# Tuning a nanobody against a DUF5666 domain

Target, a DUF5666 domain-containing protein from Planctomycetota: MSDAPIITGPKSVGVLNKEDDGMVTLKVPGTDYQFKLVPKGETTSSNGEMISGIISAQAERVDVITAGGKFVEPVYGRPRRVQGMITGGDVAANVIIVNAGGAVVHAKLMDLQKAGDFMIGQNVSFDVKPGSTFELSK

Starting binder, a nanobody (VHH): QVQLQESGGGLVQAGGSLRLSCAASGNILSIYAMGWYRQAPGKEREFVAAILTGGGISYADSVKGRFTISRDNAKNTVYLQMNSLKPEDTAVYYCASGLSSYWGQGTQVTVSS

Predicted complex (target, then binder):
């Protein structure tokens, strides 16, 4: 992934296409990633322009890991597994923010895990439920 | 606003022990994990140990078996017992909460040989 965008904040970036089935595809230039996501709010195809937005997912059990690889699986389709580094979170919403390399994922934790129990800089791995969303940033 | 105050640092010979304390000014131990980080001169800040809200504990590999994290919820205080200290443990030690919501100002630990 020699030309993948550098992600430094809470947003994911890419080229957005609205699909006939009501989903959107976020393509990350310089990578093979094409995320198929449920649109949240008003969305339009970006016509080849880079845009930014929030990917949100419902996480299954989040595991802290020692190895620091960053990825989303699969590279094409709905996200099923996320691995990356915690860069933030929201205790009240029970959300952790994970830099997964090609995407930044706002992962809502299951009730049995608390966002406040995670540290910035920890590496984590988790599966996500169907229905991950994309909300275009203003 | 919650403040974290570290104490217990100092100069100790290799093989010695120190006990660090981190006192929180508010009742946050039920909401956030608490942890210790350290930073040696010219190096990045690194994770040392954490204790979760439910009591689960984790350590960096470099300190396992030598350091023990614990807490006293009634005193809003987290401890780091450091045994078998080595010169490479020399650093400023910081207490921090989960999601880096609160940080202390640090306490110096110097291990001489």
């Amino acid at each position: 992934m020699s030309d993948a965008p550098i992600i430094t904040g809470p947003k994911s970036v890419g080229v957005l296409n609205k699909e006939d089935d009501g989903m959107v595809t976020l393509k990350v230039p310089g990578t093979d990633y094409q995320f198929k996501l449920v649109p949240k709010g008003e969305t339009t195809s970006s016509n080849g322009e880079m845009i930014s937005g929030i990917i949100s997912a419902q996480a299954e059990r989040v595991d802290v890991i020692t190895a620091g690889g960053k990825f989303v699986e699969p590279v094409y389709g709905r996200p099923r597994r996320v691995q990356g580094m915690i860069t933030g979170g929201d205790v009240a919403a029970n959300v952790i923010i994970v830099n997964a390399g090609g995407a930044v994922v706002h992962a809502k934790l299951m009730d049995l895990q608390k966002a406040g129990d995670f540290m910035i800089g920890q590496n984590v791995s988790f599966d996500v439920k169907p229905g991950s969303t994309f909300e275009l940033s203003k | 606003q919650v403040q974290l105050q570290e104490s217990g640092g100092g100069l100790v010979q290799a093989g010695g022990s120190l006990r660090l304390s981190c006192a929180a000014s508010g009742n946050i131990l039920s909401i956030y994990a608490m942890g210790w980080y350290r930073q040696a001169p010219g190096k990045e800040r690194e994770f040392v140990a954490a204790i979760l809200t439910g009591g689960g504990i984790s350590y960096a590999d470099s300190v396992k078996g030598r350091f023990t994290i614990s807490r006293d919820n009634a005193k809003n205080t987290v401890y780091l017992q450091m045994n078998s200290l080595k010169p490479e443990d020399t650093a400023v030690y910081y207490c921090a909460s989960g999601l880096s919501s609160y940080w202390g100002q640090g306490t110096q630990v110097t291990v001489s040989s």

The site centres on target residues A115 to I120, which run from a helix into a loop, with G89 and V91 nearby. The binder meets it with Y32 and A33 in CDR1, L52 and T53 in CDR2, and L99 and S100 in CDR3. Numbering is sequential along each chain and follows no antibody scheme.

All structures and binding effects here are computed predictions, not experimental measurements. Each variant is built on and compared with the baseline, the best design up to that point.

## 1. T53S+L99P

Q: Binder T53 packs and hydrogen-bonds against target D117. Binder L99 rests on target G89, A115 and F118, with a backbone hydrogen bond to F118. Would adopting T53S+L99P improve predicted binding?

A: No, it is a setback, and the baseline stays. The pose shifts. S53 keeps the hydrogen bonds but loses the packing, while P99 adds contact with target V91 and G116 and trades its backbone partner from F118 to G89. Proline has no backbone NH to donate, which may matter, but either mutation could be responsible.

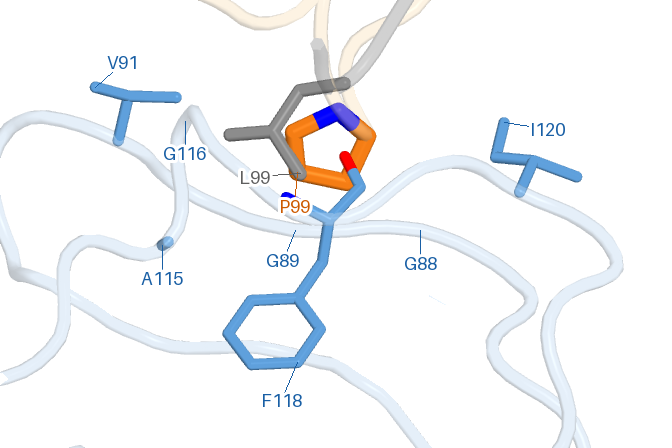
L99P near target G89, A115 and F118; close-ups show old side chains in gray, new ones in orange and target residues in blue. The close-ups each come from a single predicted structure, whose polar contacts are dashed; the discussion ignores those that don't recur across predictions.

## 2. L99T

Q: Does L99T, replacing the binder leucine that lies against target G89, A115 and F118, strengthen or weaken the modelled complex?

A: It weakens it greatly and is dropped. No reliable binding arrangement emerges. Threonine is shorter and more polar than leucine, so it probably fills this largely nonpolar spot poorly.

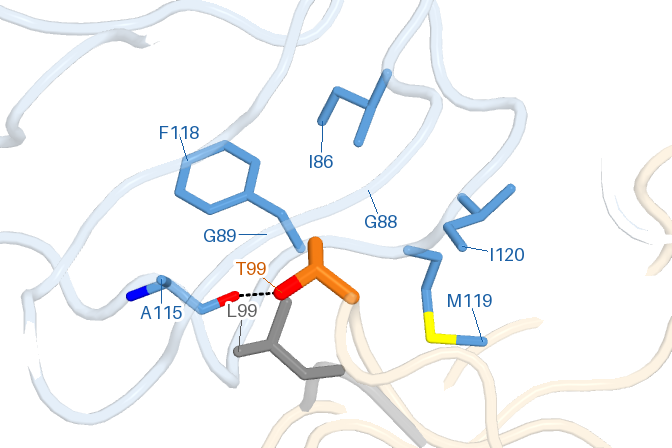
L99T with target G89, A115 and F118.

## 3. L99V

Q: Does L99V, putting valine in place of the same leucine on target G89, A115 and F118, make the binder less effective in the prediction?

A: Yes, less effective, so L99 remains. The binder's placement is again uncertain. Valine is nonpolar but, like threonine, short and branched next to the backbone, suggesting that leucine's reach and shape matter as well as its hydrophobicity.

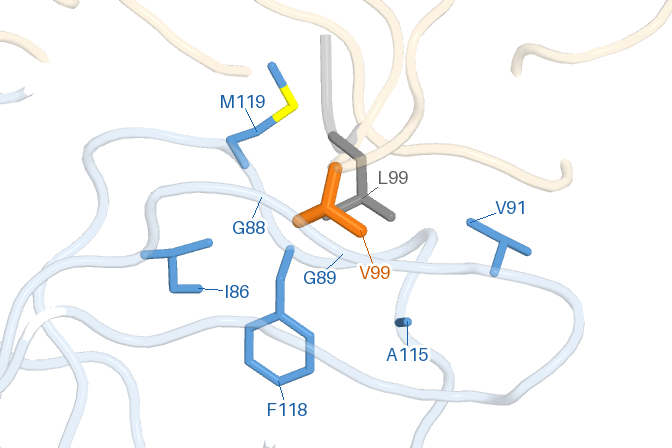
L99V with target G89, A115 and F118.

## 4. S100Q

Q: Binder S100, in CDR3, lies against target I120. Does S100Q strengthen predicted binding?

A: Yes, it does, and this variant becomes the baseline. Q100 packs against target M119 and I120 and hydrogen-bonds to the I120 backbone. Its longer side chain apparently brings an amide within reach of the loop's main chain. Elsewhere, binder I31 meets target V91, binder T53 meets target K114, and binder A33 gains a backbone hydrogen bond to target D117.

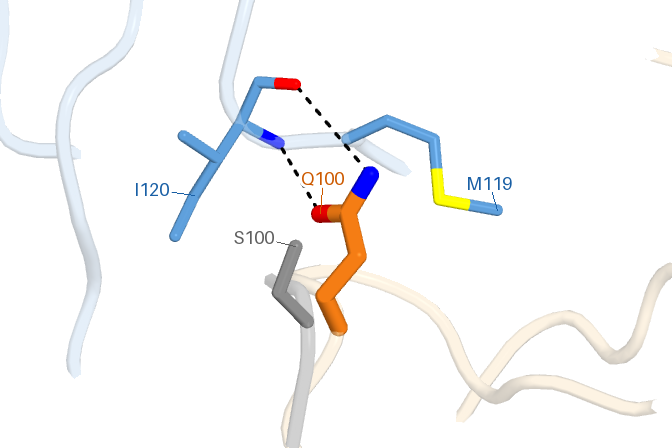
S100Q beside target M119 and I120.

## 5. A33E+L52H

Q: Binder A33 and L52 both touch target D117, and the A33 backbone hydrogen-bonds to target G116 and D117. After A33E+L52H, how well is the binder expected to bind?

A: Probably far less well than before, and the pair is discarded. The model finds no convincing fit. Glutamate would bring bulk and negative charge close to the target's aspartate, a plausible penalty, though its effect cannot be separated from that of the histidine.

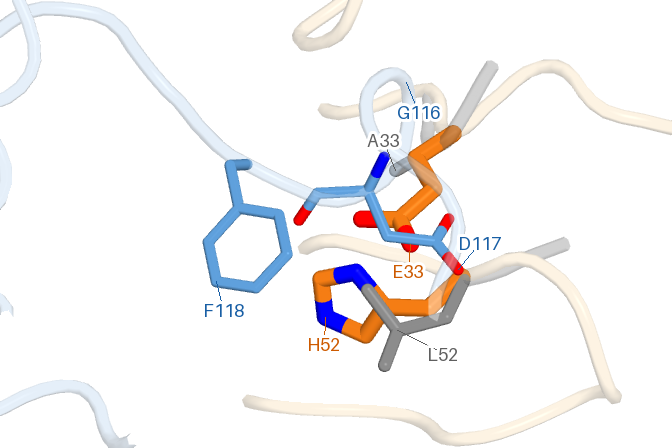
A33E+L52H near target G116, D117 and F118, with the variant laid onto the earlier design's pose.

## 6. Q100V

Q: Binder Q100 touches target M119 and I120 and hydrogen-bonds to the I120 backbone. Does Q100V gain or lose predicted affinity?

A: It loses a great deal, so Q100 is kept. The binder shifts, leaving V100 only grazing target P5, I6 and I120. The extra contacts that came with glutamine vanish, although binder Y37 now bonds to the target's I120 backbone. Valine's side chain cannot hydrogen-bond, which suggests that this position needs a polar group.

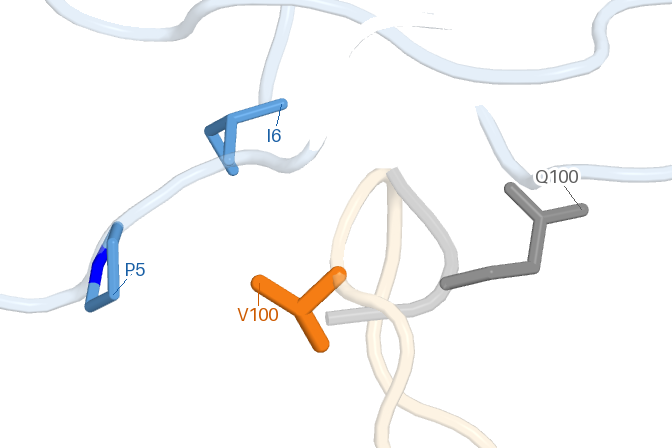
Q100V near target P5 and I6, with the old binder laid onto the new pose.

## 7. Y32F

Q: Binder Y32, in CDR1, leans on target V91 and G116. Would switching to Y32F improve predicted binding?

A: No, it is a large setback, and tyrosine stays. F32 touches the same residues. Binder Y37 gains a bond to the target's I120 backbone, while the I31–V91, A33–D117 backbone and T53–K114 contacts (binder first) disappear. The deleted hydroxyl has no modelled hydrogen bond to the target, so the local contacts do not explain the size of the drop.

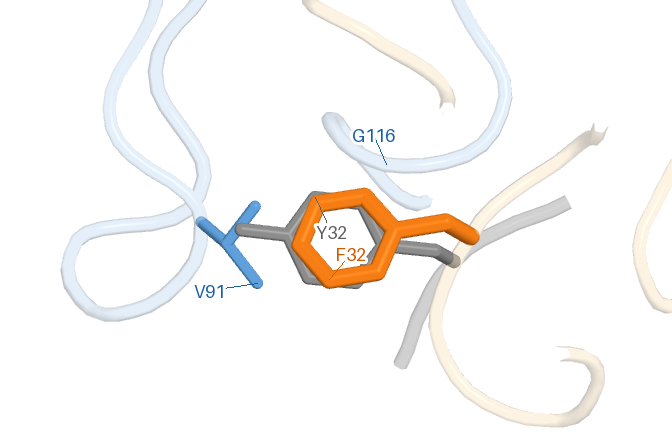
Y32F against target V91 and G116.

## 8. L52Q

Q: Binder L52, in CDR2, packs against target D117. Does L52Q strengthen or weaken the modelled complex?

A: It strengthens it and is carried forward alongside Q100. Q52 keeps the packing and adds a hydrogen bond to the D117 backbone; an amide likely suits this polar neighbourhood better than leucine does. Binder A33 also reaches target F118 and M119, and binder Y37 bonds to the target's I120 backbone. Binder I31, T53 and Q100 let go of target V91, K114 and M119, respectively.

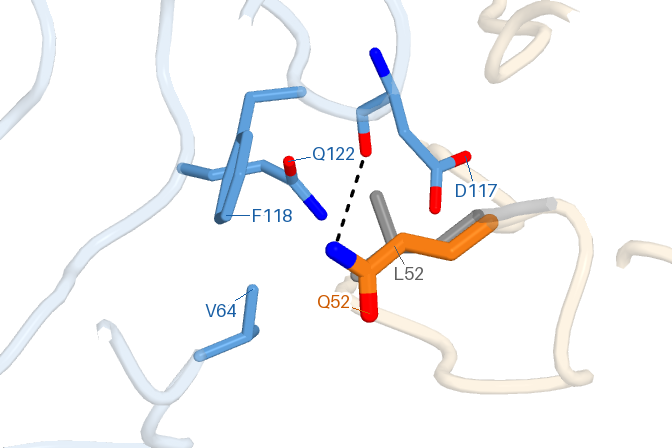
L52Q among target V64, D117, F118 and Q122, with the old binder laid onto the new pose.

## 9. G98L

Q: Binder G98, in CDR3, only brushes target V91, G116, F118 and M119. Does G98L make the binder less effective in the prediction?

A: Yes, much less effective, and it is set aside. L98 packs against target V91, but neighbouring binder L99 loses its packing on target F118 and its backbone hydrogen bonds to F118 and I120. New contacts, including binder L99 on target M119, do not compensate. Accommodating this leucine seems to disturb how CDR3 lies along the target loop.

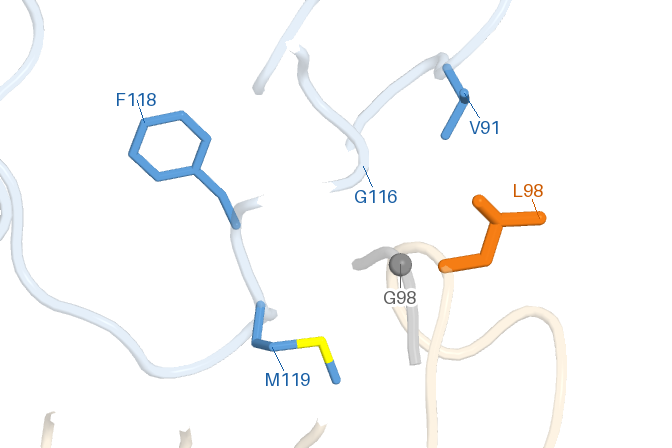
G98L facing target V91, G116, F118 and M119.

## 10. Y32W

Q: In the current baseline, binder Y32 rests on target G116. Does Y32W strengthen predicted binding?

A: No, binding stays about the same, and the baseline stands. The larger ring also reaches target V91, while binder L99 loses its hold on target I120, so gains and losses may cancel. Tyrosine and tryptophan both carry a polar group that phenylalanine lacks, a possible but unproven reason why they fare better.

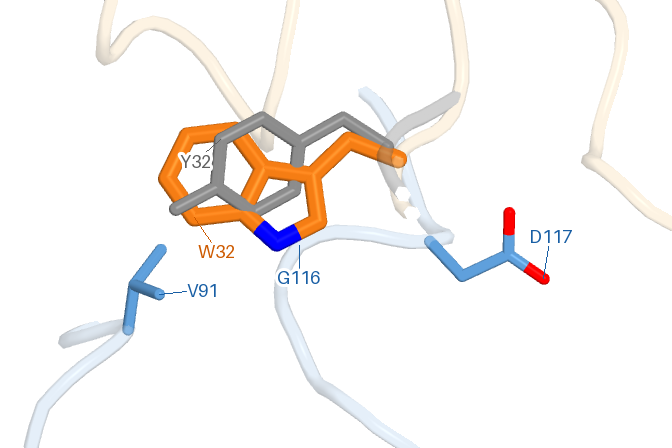
Y32W near target V91, G116 and D117.

## 11. A33G+Q100N

Q: Binder A33 packs against target D117, F118 and M119, with backbone hydrogen bonds to G116 and D117. Binder Q100 touches target I120. After A33G+Q100N, how well is the binder expected to bind?

A: Probably better than before, making this the new baseline. G33 retains only the backbone bond to G116, while N100 packs on I120 and hydrogen-bonds to its backbone. Binder L99 gains target G88 and M119 but releases I120, and binder Q52 loses its bond to target D117. Smaller side chains may let the loops settle more comfortably, though neither mutation can be credited alone.

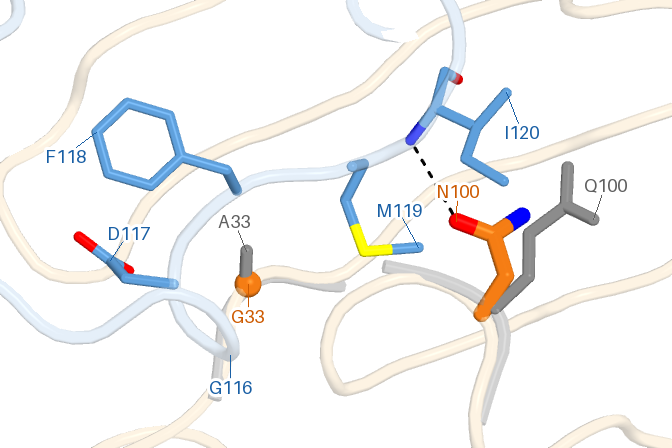
A33G+Q100N along target G116 to I120.

## 12. T53V

Q: Binder T53 packs against target D117 and hydrogen-bonds to it through side chain and backbone. Does T53V gain or lose predicted affinity?

A: Neither; predicted affinity is essentially unchanged, and T53 is retained. Valine, similar in shape, preserves the packing and the backbone bond. The missing hydroxyl bond evidently adds little, perhaps because water can satisfy the aspartate instead.

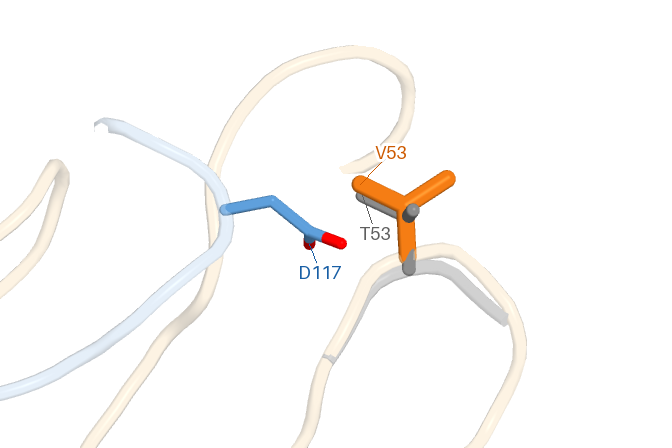
T53V next to target D117.

## 13. G35A+S58T

Q: Binder G35, in CDR1, makes faint contact with target M119. Binder S58, in CDR2, packs and hydrogen-bonds against target Q122. Would taking up G35A+S58T improve predicted binding?

A: No, it is a step back, and neither mutation is kept. T58 reproduces the serine's contacts. A35 now presses on target M119, while binder Y37 loses contact with that methionine. The added methyl at 35 may displace a more useful contact, but the threonine could also contribute.

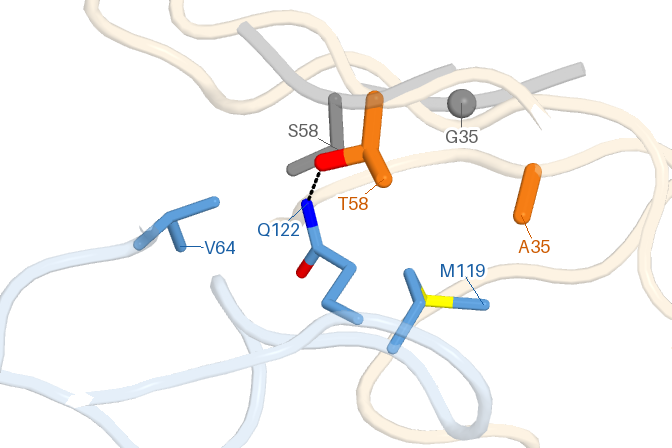
G35A+S58T with target V64, M119 and Q122.

## 14. G56L

Q: Binder G56, in CDR2, hardly reaches target Q122. Does G56L strengthen or weaken the modelled complex?

A: It does neither, so glycine stays. L56 finds target V64, but this nonpolar contact is probably too peripheral to yield a net gain.

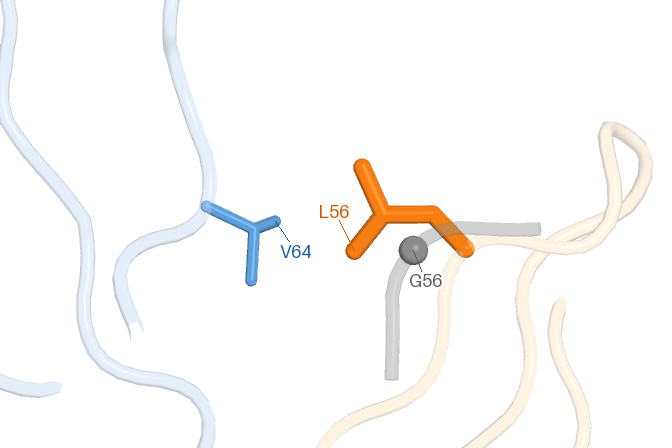
G56L beside target V64.

## 15. G98D

Q: Binder G98 still skims target V91, G116, F118 and M119. Does G98D make the binder less effective in the prediction?

A: No, it is about equally effective, and the baseline is unchanged. D98 touches the same residues just as lightly. Binder G33 and L99 gain backbone hydrogen bonds to target D117 and G116, respectively, while binder Y37 leaves target M119. Glycine is therefore not essential. Aspartate may be tolerated because it leaves L99 paired with target F118, unlike leucine on an earlier baseline.

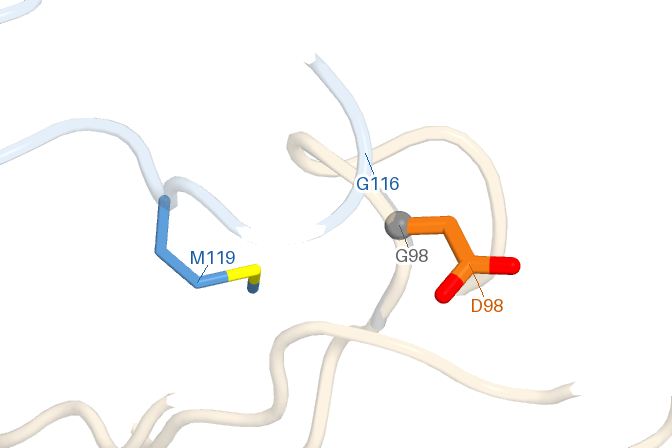
G98D near target G116 and M119.

## 16. G33W

Q: Binder G33 shares a backbone hydrogen bond with target G116. Does G33W strengthen predicted binding?

A: No, binding gets much weaker, and the variant is dropped. W33 packs on target D117, F118 and M119 and hydrogen-bonds to G116, D117 and F118. However, the binder's framework loses its grip, with Y37 leaving target I120 and F47 leaving target G121. The bulky ring probably wedges that face away, outweighing its own contacts.

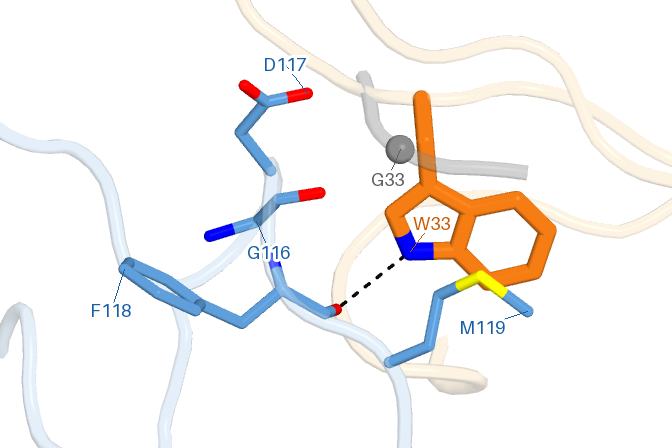
G33W against target G116 to M119.

## The resulting design

The best design overall is variant 11, which differs from the start by A33G+L52Q+S100N. It is predicted to bind far better than the starting nanobody, with a confidently modelled interface.

Final binder: QVQLQESGGGLVQAGGSLRLSCAASGNILSIYGMGWYRQAPGKEREFVAAIQTGGGISYADSVKGRFTISRDNAKNTVYLQMNSLKPEDTAVYYCASGLNSYWGQGTQVTVSS

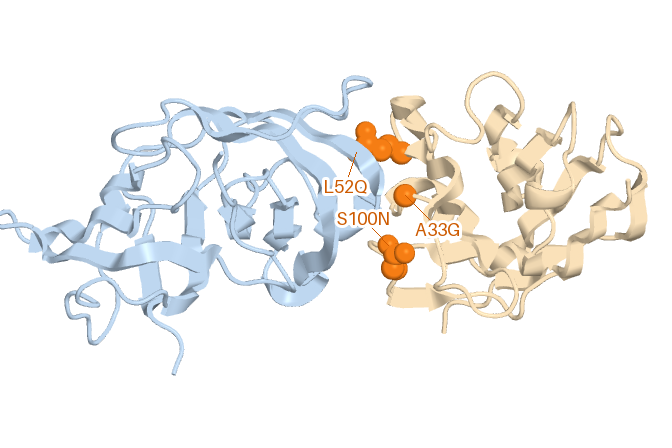
The whole final complex, with the target in pale blue, the binder in pale orange and side chains that differ from the start as orange spheres.

## What this target wants

The predictions favor a binder that lies close along target A115 to Q122 and hydrogen-bonds to its exposed backbone. In CDR3, they favor leucine at 99, covering target G88, G89, V91, A115 and M119 while pairing with the F118 backbone. Position 100 does best with an amide that can bond to target I120.

In CDR1, they favor a very small residue at 33, against target G116, and tyrosine or tryptophan at 32. In CDR2, glutamine at 52 and threonine or valine at 53 suit target D117, while S58 bonds to target Q122. Binder A50 and framework residues Y37 and F47 complete the contact with target M119 to Q122.

The predictions argue against short branched residues at 99, valine at 100, phenylalanine at 32, leucine at 98 and tryptophan at 33. The pairs T53S+L99P, A33E+L52H and G35A+S58T are also disfavored. Added bulk is not expected to help when its new contacts cost the binder its existing hold on the target loop.